# Antibody Fv variants against large ribosomal subunit protein uL13

Target, large ribosomal subunit protein uL13: MIVIDGEGQILGRLASYVAKELLKGNEVVVFNCDGIVVTGNPKNIKERFKEKRDRGDPHHGPYYPRRSDGIFRRSVRGMLPRKKARGREAFKRLKVYKGNPLGLEGIKVSKTKDEITCKSLTLAEITKVLGD

Starting Fv, numbered sequentially along each chain: VH: DVQLQESGPSLVKPSQTLSLTCSVTGDSISKKAWSWIRKFPGNRLEYMGYVGRLDYSDYNPSLKSRISITRDTSKNQYYLDLNSVTTEDTATYYCANGGFEYWGQGTLVTVSA VL: DIVLTQSPATLSVTPGNSVSLSCRASQSILYNLHWYQQKSHESPRLLIKYADELMSGIPSRFSGSGSGTDFTLSINSVETEDFGMYFCQQSLFILPTFGGGTKLEIK

Predicted starting complex, target first:
Amino acid sequence: MIVIDGEGQILGRLASYVAKELLKGNEVVVFNCDGIVVTGNPKNIKERFKEKRDRGDPHHGPYYPRRSDGIFRRSVRGMLPRKKARGREAFKRLKVYKGNPLGLEGIKVSKTKDEITCKSLTLAEITKVLGD
Amino acid sequence: DVQLQESGPSLVKPSQTLSLTCSVTGDSISKKAWSWIRKFPGNRLEYMGYVGRLDYSDYNPSLKSRISITRDTSKNQYYLDLNSVTTEDTATYYCANGGFEYWGQGTLVTVSA
Amino acid sequence: DIVLTQSPATLSVTPGNSVSLSCRASQSILYNLHWYQQKSHESPRLLIKYADELMSGIPSRFSGSGSGTDFTLSINSVETEDFGMYFCQQSLFILPTFGGGTKLEIK
């Protein structure tokens, strides 16, 4: 079981690593999803996530997740081969949390200090835009 | 400051259960994970396992059939029980927090007939 | 299991000289490698987290480097207080493992 602290981790890179580990057969826990970041211009990030929220209509659910743990889980789901049993079973091995309910230390997937020097938003900040 | 203190017997007979207590001060044990580690003669360290929130625990596979790590949040203590000990379980036993920033002083436990 | 191999097993050094201690992982652990010092009759002391992050209160003569499978602890100008055991530890999996240690002793 691999336990990852999401604080300061870049969404796409973290999700890609998690998907790879899940496909190897490892159980993966990601916590502090509020602290996961999306790099780039804050205005463009907000617009992109609002577009994802607005893409569905009331009669064709499900809607885009409005919580940090749900957003992260959806990103990992999009990176798995869900048409195959292997991808579906891999996804079942993923647990995600907004906070740290198990009180555990997490691993470092990438050195966030080098990658946080550019503009970014946390998932917590993005969820506020989505009406969390 | 967080402080950890091991307590328990220094001598245990083979086939008996080794039972140790870790007393924690300066932090509550209720929301975090807390570990047991042992050091054998010859300086080899072995991670034994942890107990955490909601009494969730996990153990080194080599010990899983005979180890139990539990806690009592009202006393701010957590415990190690190691069943069916042999002389190969002679070691210095440490308690430590989840990040291994704080360690107890260690207690030498000798398993001898 | 992730096996951590530390080398050399014993390193003899004259105070004032610099040394490097090696830790090799059996598979990639990214940056999830931590270094500890343990002196006689003391508990382990965390020196470096995440390969190169020096803990508060640890002298700047200590440094760490590496990623993936190969990691190094460096001590610039060893002092007499630095003699003892040095361990590496991986945290990629929730159940960590330790290296076999390097004994740093006076030449």
């Amino acid at each position: 079981m691999i336990v990852i602290d999401g604080e300061g981790q870049i969404l796409g890179r973290l999700a890609s690593y998690v998907a790879k580990e899940l496909l190897k057969g490892n159980e993966v826990v990601v916590f502090n999803c509020d602290g996961i970041v999306v790099t780039g211009n804050p205005k463009n990030i907000k617009e992109r996530f609002k577009e994802k929220r607005d893409r569905g209509d009331p009669h064709h659910g499900p809607y885009y997740p409005r919580r940090s743990d749900g957003i992260f889980r959806r990103s990992v789901r999009g990176m798995l081969p869900r048409k195959k049993a292997r991808g579906r079973e891999a996804f079942k091995r993923l647990k995600v949390y907004k906070g740290n309910p198990l009180g555990l230390e997490g691993i470092k997937v990438s050195k966030t200090k080098d990658e946080i020097t550019c503009k970014s938003l946390t998932l917590a900040e993005i969820t506020k835009v989505l009406g969390d | 400051d967080v402080q950890l203190q091991e307590s328990g017997p220094s001598l245990v007979k083979p086939s008996q259960t080794l039972s140790l207590t870790c007393s924690v001060t300066g932090d509550s044990i209720s929301k975090k994970a807390w570990s047991w580690i042992r050091k054998f003669p010859g300086n080899r360290l072995e991670y034994m396992g942890y107990v955490g929130r909601l009494d969730y625990s996990d153990y080194n596979p080599s010990l899983k059939s005979r180890i139990s790590i539990t806690r009592d949040t009202s006393k701010n203590q957590y415990y190690l029980d190691l069943n069916s000990v042999t002389t190969e379980d002679t070691a210095t036993y440490y308690c430590a927090n989840g990040g291994f920033e704080y360690w107890g002083q260690g207690t030498l436990v000798t398993v001898s007939a | 299991d992730i096996v951590l191999t530390q080398s050399p097993a014993t390193l003899s050094v004259t105070p004032g000289n610099s040394v490097s201690l090696s830790c090799r992982a059996s598979q990639s652990i990214l940056y999830n490698l931590h270094w500890y010092q343990q002196k006689s009759h003391e508990s382990p002391r965390l020196l470096i987290k995440y390969a190169d992050e020096l803990m508060s209160g640890i002298p700047s003569r200590f440094s760490g480097s590496g990623s993936g499978t190969d990691f190094t602890l460096s001590i610039n100008s060893v002092e007499t207080e630095d003699f003892g055991m040095y361990f590496c530890q991986q945290s990629l999996f929730i159940l960590p493992t330790f290296g076999g240690g390097t004994k740093l002793e006076i030449k």

All structures here are predicted, and each effect comes from comparing modelled interfaces, not from measurement.

1. VH Gly99 to Ser. Predicted affinity increases. In CDR-H3, glycine only grazes target Glu105, whereas serine packs against it, so the small side chain probably fills a gap beside this target loop. Elsewhere, the backbone of VL Tyr50 gains a hydrogen bond to target Lys111. This variant becomes the running best.

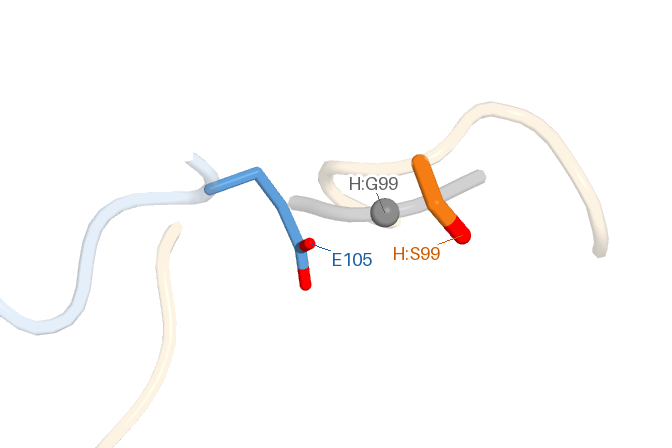
VH Gly99 to Ser beside target Glu105, with the old side chain in gray, the new one in orange and the target in blue. The close-ups each come from a single predicted structure, whose polar contacts are dashed; the discussion ignores those that don't recur across predictions.

2. VH Lys31 to Asp and VL Tyr31 to Phe. The pair is predicted to be tolerated, with no clear gain. VH residue 31, in CDR-H1, makes only marginal contact with target Gly103 whichever charge it carries. In CDR-L1, Phe31 keeps the packing along target Lys108 to Lys111 but, lacking a hydroxyl, gives up the hydrogen bonds to the backbone of Lys108, Ser110 and Lys111. Neither edit is kept.

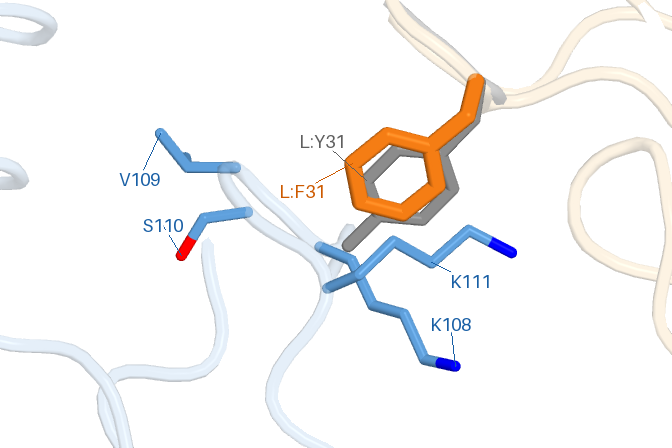
VL Tyr31 to Phe, with target Lys108, Val109, Ser110 and Lys111.

3. VL Ile94 to Ser. Predicted binding is weaker. This CDR-L3 isoleucine rests against target Met1, Val3 and Leu104. Serine keeps the main-chain hydrogen bond with Met1 and adds another to its backbone, but the hydrophobic packing goes, as does VL Tyr31's contact with target Val109. An extra polar bond apparently cannot replace a side chain that covers this nonpolar patch. Ile94 stays.

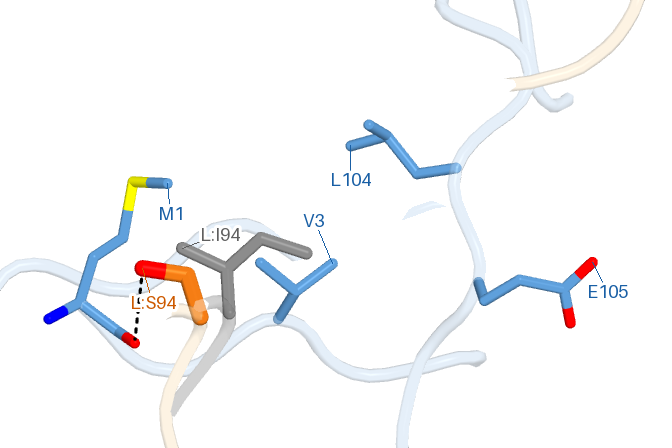
VL Ile94 to Ser, with target Met1, Val3, Leu104 and Glu105.

4. VH Ala33 to Leu and VL Leu92 to Met. The modelled interface deteriorates. In CDR-H1, Leu33 meets target Leu104 but loses alanine's main-chain hydrogen bond with Gly103. In CDR-L3, Met92 settles on target Ile107, where leucine lightly brushes Met1, Ile2, Val3, Tyr17 and Ile107. VL Tyr31 also loses its packing on target Val109 and its bond to the Lys111 backbone. The new packing may come at the expense of the surrounding fit, though neither edit can be blamed alone. Both are dropped.

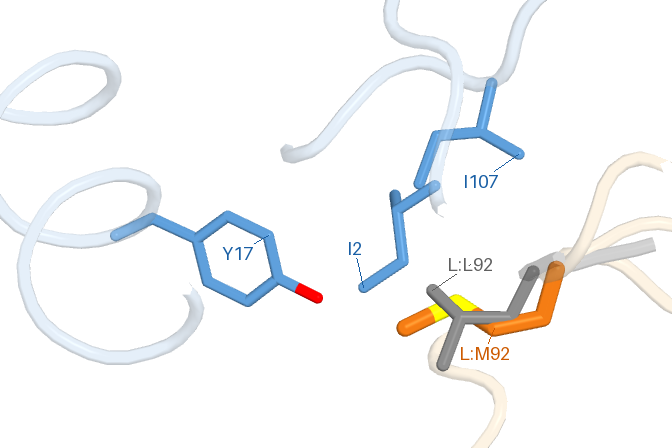
VL Leu92 to Met, with target Ile2, Tyr17 and Ile107.

5. VL Tyr31 to Phe, now alone. The predicted effect is neutral. As in variant 2, the ring still lies along target Lys108 to Lys111 while the hydrogen bonds to that backbone vanish. The hydroxyl seems to add little overall, perhaps because water can satisfy the same groups. The running best is unchanged.

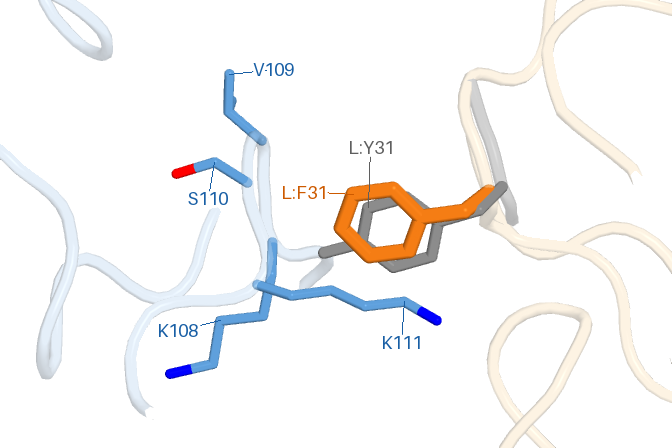
VL Tyr31 to Phe beside the target stretch from Lys108 to Lys111.

6. VH Ser99 to Glu and VL Asp52 to Glu. Predicted affinity decreases sharply. VH Glu99 still contacts target Glu105, but now brings a negative charge close to another. In CDR-L2, Asp52 forms a salt bridge with target Lys111, while the longer glutamate finds no lasting partner despite having the same charge. Repulsion and the lost bridge are both plausible causes, and neither edit is carried forward.

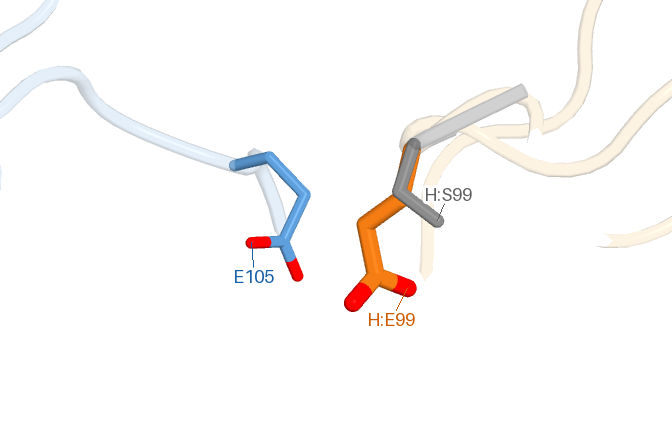
VH Ser99 to Glu, with target Glu105.

7. VH Tyr50 to Trp, VH Arg53 to Trp and VL Asp52 to Trp. The combination is predicted to be severely damaging. In the running best, CDR-H2 holds a target loop: Tyr50 lies against Leu104, and Arg53 bonds to the Asn100 backbone while covering Pro101 to Gly103. VL Asp52 pairs with target Lys111. The variant cannot be placed reliably on the target, so its contacts are unknown. Three bulky indoles may simply not fit, and the edits are discarded.

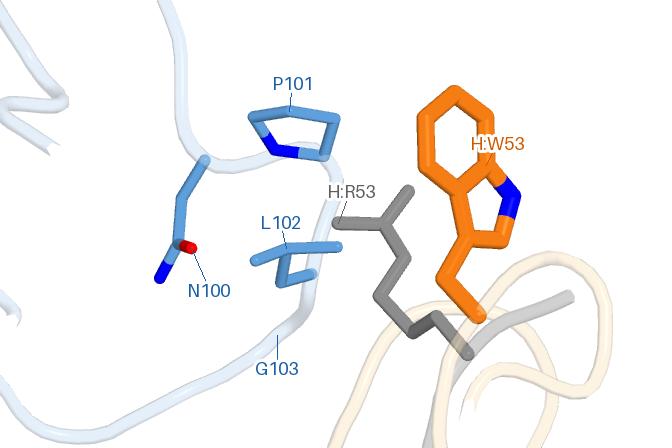
VH Arg53 to Trp, with target Asn100, Pro101, Leu102 and Gly103.

8. VH Leu54 to Ala, VH Asp58 to Glu and VL Tyr50 to Phe. Predicted binding is about the same. In CDR-H2, Ala54 gives up a faint contact with target Pro101, and Glu58 acquires one with Met1. In CDR-L2, the backbone hydrogen bond from residue 50 to target Lys111 fades to a light touch. These contacts look peripheral, although opposing effects could cancel. The running best stands.

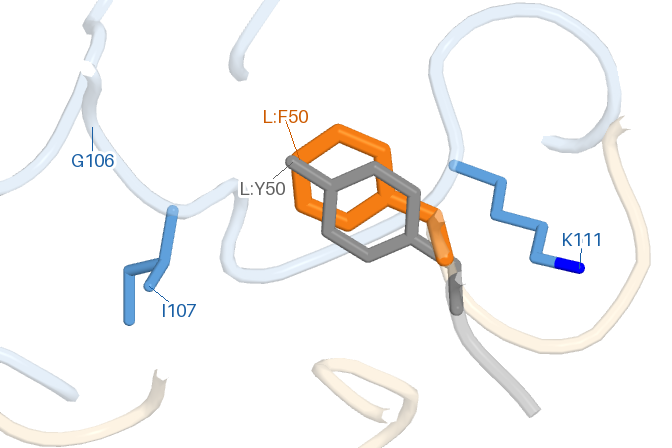
VL Tyr50 to Phe, with target Gly106, Ile107 and Lys111.

9. VH Gly52 to Phe and VL Glu53 to Trp. The predicted effect is negative. Phe52, in CDR-H2, reaches target Leu102 and Leu104, where glycine has no consistent contact. Trp53, in CDR-L2, trades a slight contact with target Lys111 for packing on Lys113. However, VH Arg53 comes off target Pro101, and VL Tyr50 loses its bond to Lys111. The added bulk may displace its neighbours, and neither edit is retained.

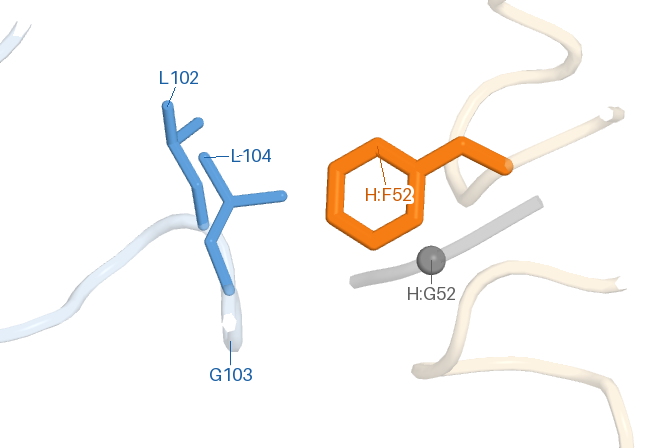
VH Gly52 to Phe, with target Leu102, Gly103 and Leu104.

10. VH Gly52 to Trp. Predicted affinity decreases. Tryptophan packs against target Leu102 and Leu104 and bonds to the Leu102 backbone, yet VH Arg53 again loses its packing on Pro101. This single edit suggests that a large ring here disturbs the seating of CDR-H2 by more than its own contacts repay. The variant is set aside.

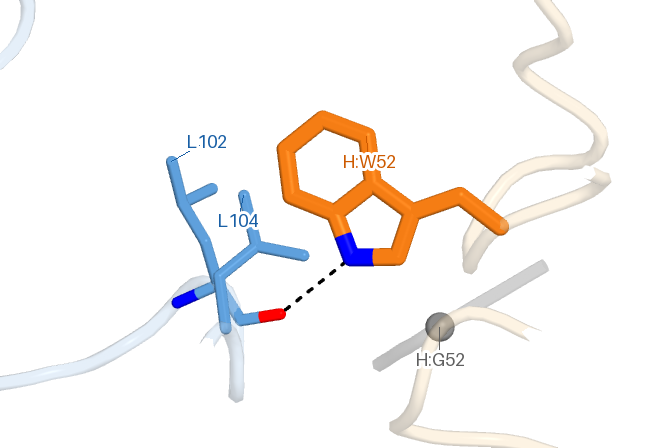
VH Gly52 to Trp, with target Leu102 and Leu104.

11. VH Tyr50 to Arg. The edit is predicted to be tolerated, without advantage. Arginine hardly reaches target Leu104, but VH Tyr56 takes up packing there, and VH Arg53 gains a main-chain hydrogen bond with target Leu102. VL Phe93 meanwhile leaves target Asn26. Gains and losses appear to balance, and the running best keeps Tyr50.

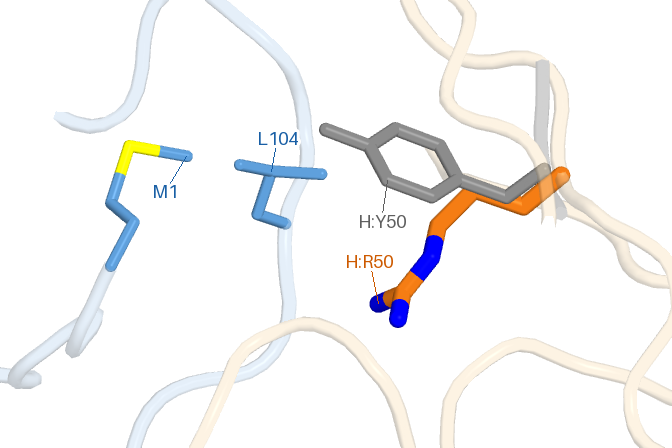
VH Tyr50 to Arg, with target Met1 and Leu104.

12. VH Ala33 to Gln, VL Tyr31 to His and VL Asn32 to Leu. The modelled interface improves. Gln33 packs against target Glu105 and bonds to it through its own backbone, replacing alanine's bond with Gly103. In CDR-L1, Leu32 contacts target Ile107 as asparagine does, but offers a better hydrophobic match. His31 holds none of tyrosine's contacts with Lys108 to Lys111 steadily in this model. The gain may come from Gln33 or Leu32, but no edit is isolated. All three enter the running best.

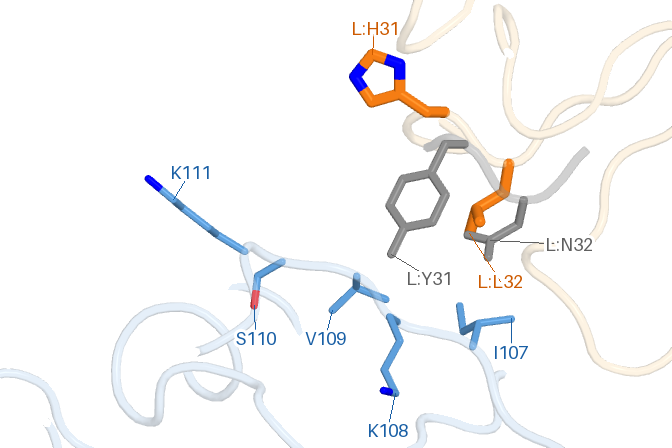
VL Tyr31 to His and VL Asn32 to Leu, with the target stretch from Ile107 to Lys111.

13. VL Leu32 to Trp. Predicted binding is much weaker. Leucine sits against target Ile107, whereas the tryptophan variant yields no dependable binding arrangement. The space beside Ile107 is probably too tight for an indole. Leu32 remains.

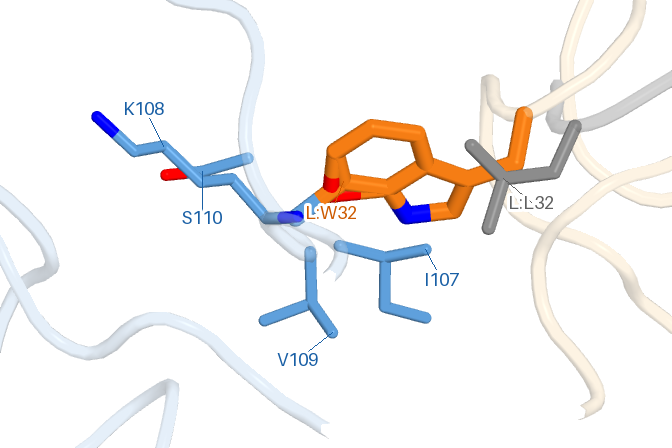
VL Leu32 to Trp, with target Ile107, Lys108, Val109 and Ser110.

14. VH Gln33 to Asn and VL Leu32 to Trp. The predicted effect is strongly negative. The old residues contact target Glu105 and Ile107, respectively, but the new complex is too uncertain to assign contacts. Since Trp32 alone causes a large predicted loss, this says little about shortening Gln33. Both edits are dropped.

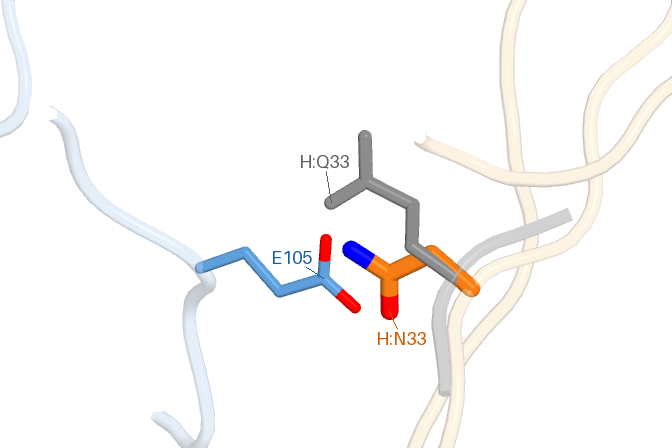
VH Gln33 to Asn near target Glu105, with the variant overlaid on the earlier design's pose.

15. VL Leu32 to Phe. The modelled interface deteriorates greatly. Leucine's contact with target Ile107 again gives way to an unreliable placement of the Fv. Phenylalanine is also hydrophobic, so the size and rigid shape of its ring are the likelier problem. The running best is retained.

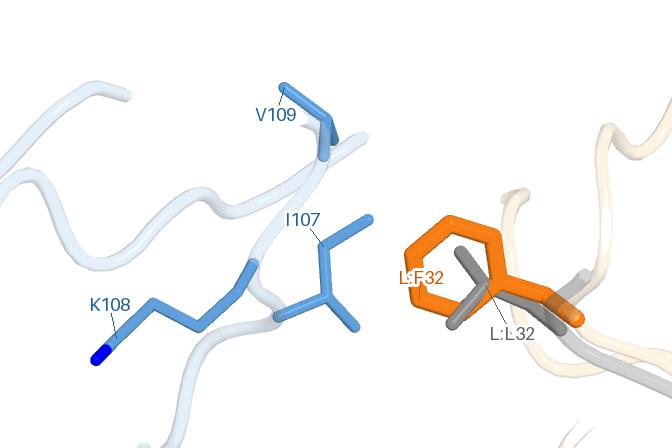
VL Leu32 to Phe near target Ile107, Lys108 and Val109, with the variant overlaid on the earlier design's pose.

16. VH Lys31 to Asp and VH Gly52 to Ala. Together they are predicted to be advantageous. Neither old residue has a stable contact. Asp31 now skims target Gly103, Ala52 lightly meets Leu102 to Leu104, and VH Tyr56 gains packing on Leu104. A methyl group may fit where the rings of variants 9 and 10 crowd the loop. Asp31 is part of the neutral variant 2, which hints at Ala52 as the source without establishing it. Both edits join the running best.

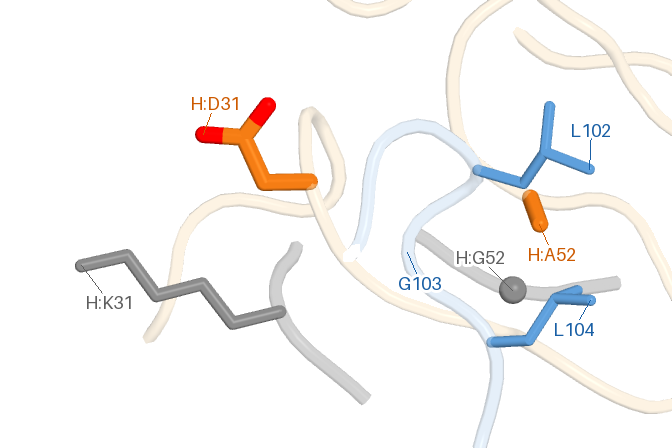
VH Gly52 to Ala and VH Lys31 to Asp, with target Leu102, Gly103 and Leu104.

17. VL Leu32 to His. Predicted affinity is essentially unchanged. Histidine keeps the contact with target Ile107, packs against Lys108 and bonds to its backbone. VL Tyr50 gains a backbone hydrogen bond to target Lys111, while VL Leu92 loses its packing on Ile2. A small polar ring thus seems to fit where larger ones do not, but the edit is not adopted.

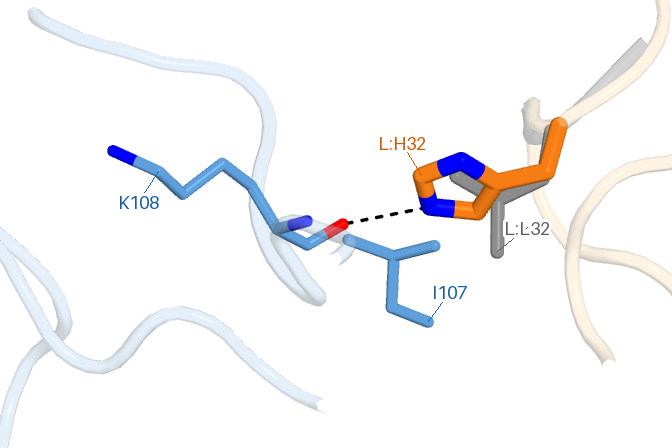
VL Leu32 to His, with target Ile107 and Lys108.

The overall best is variant 16: VH: DVQLQESGPSLVKPSQTLSLTCSVTGDSISDKQWSWIRKFPGNRLEYMGYVARLDYSDYNPSLKSRISITRDTSKNQYYLDLNSVTTEDTATYYCANGSFEYWGQGTLVTVSA VL: DIVLTQSPATLSVTPGNSVSLSCRASQSILHLLHWYQQKSHESPRLLIKYADELMSGIPSRFSGSGSGTDFTLSINSVETEDFGMYFCQQSLFILPTFGGGTKLEIK

It carries VH Asp31, Gln33, Ala52 and Ser99 with VL His31 and Leu32. Its predicted binding is far stronger than that of the starting Fv, and its interface is modelled with confidence.

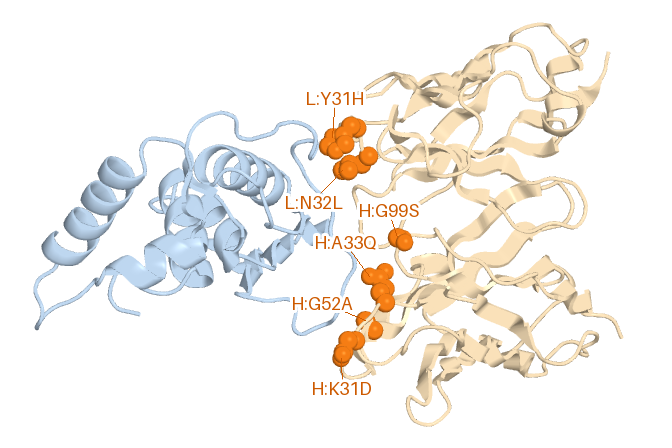
The whole final complex, with the target in pale blue, the Fv in pale orange and the side chains that differ from the start as orange spheres.

The predictions favor a binder that combines hydrophobic packing with backbone hydrogen bonds along the target's N-terminus and its loop from Leu102 to Lys111. VL position 94 prefers a hydrophobic side chain, with isoleucine covering target Met1, Val3 and Leu104, while VL Leu92 and Phe93 meet Ile2. VH Tyr50, Arg53 and Tyr56 share the cover of target Leu102 and Leu104. In the final model, VH Gln33 bonds to the backbone of target Gly103 and Glu105. VL Leu30 packs against target Tyr17 and Val109, and VL His31 here bonds to the Lys108 backbone and rests on Lys111, which also pairs with the short acidic side chain of VL Asp52.

Modest side chains are favored close to the loop: serine at VH 99, alanine at VH 52, and leucine or histidine at VL 32. The predictions argue against phenylalanine or tryptophan at VL 32, large rings at VH 52 and serine at VL 94. Less certainly, because those edits occur only in combinations, they also disfavor an acid facing target Glu105 and the loss of the Lys111 salt bridge.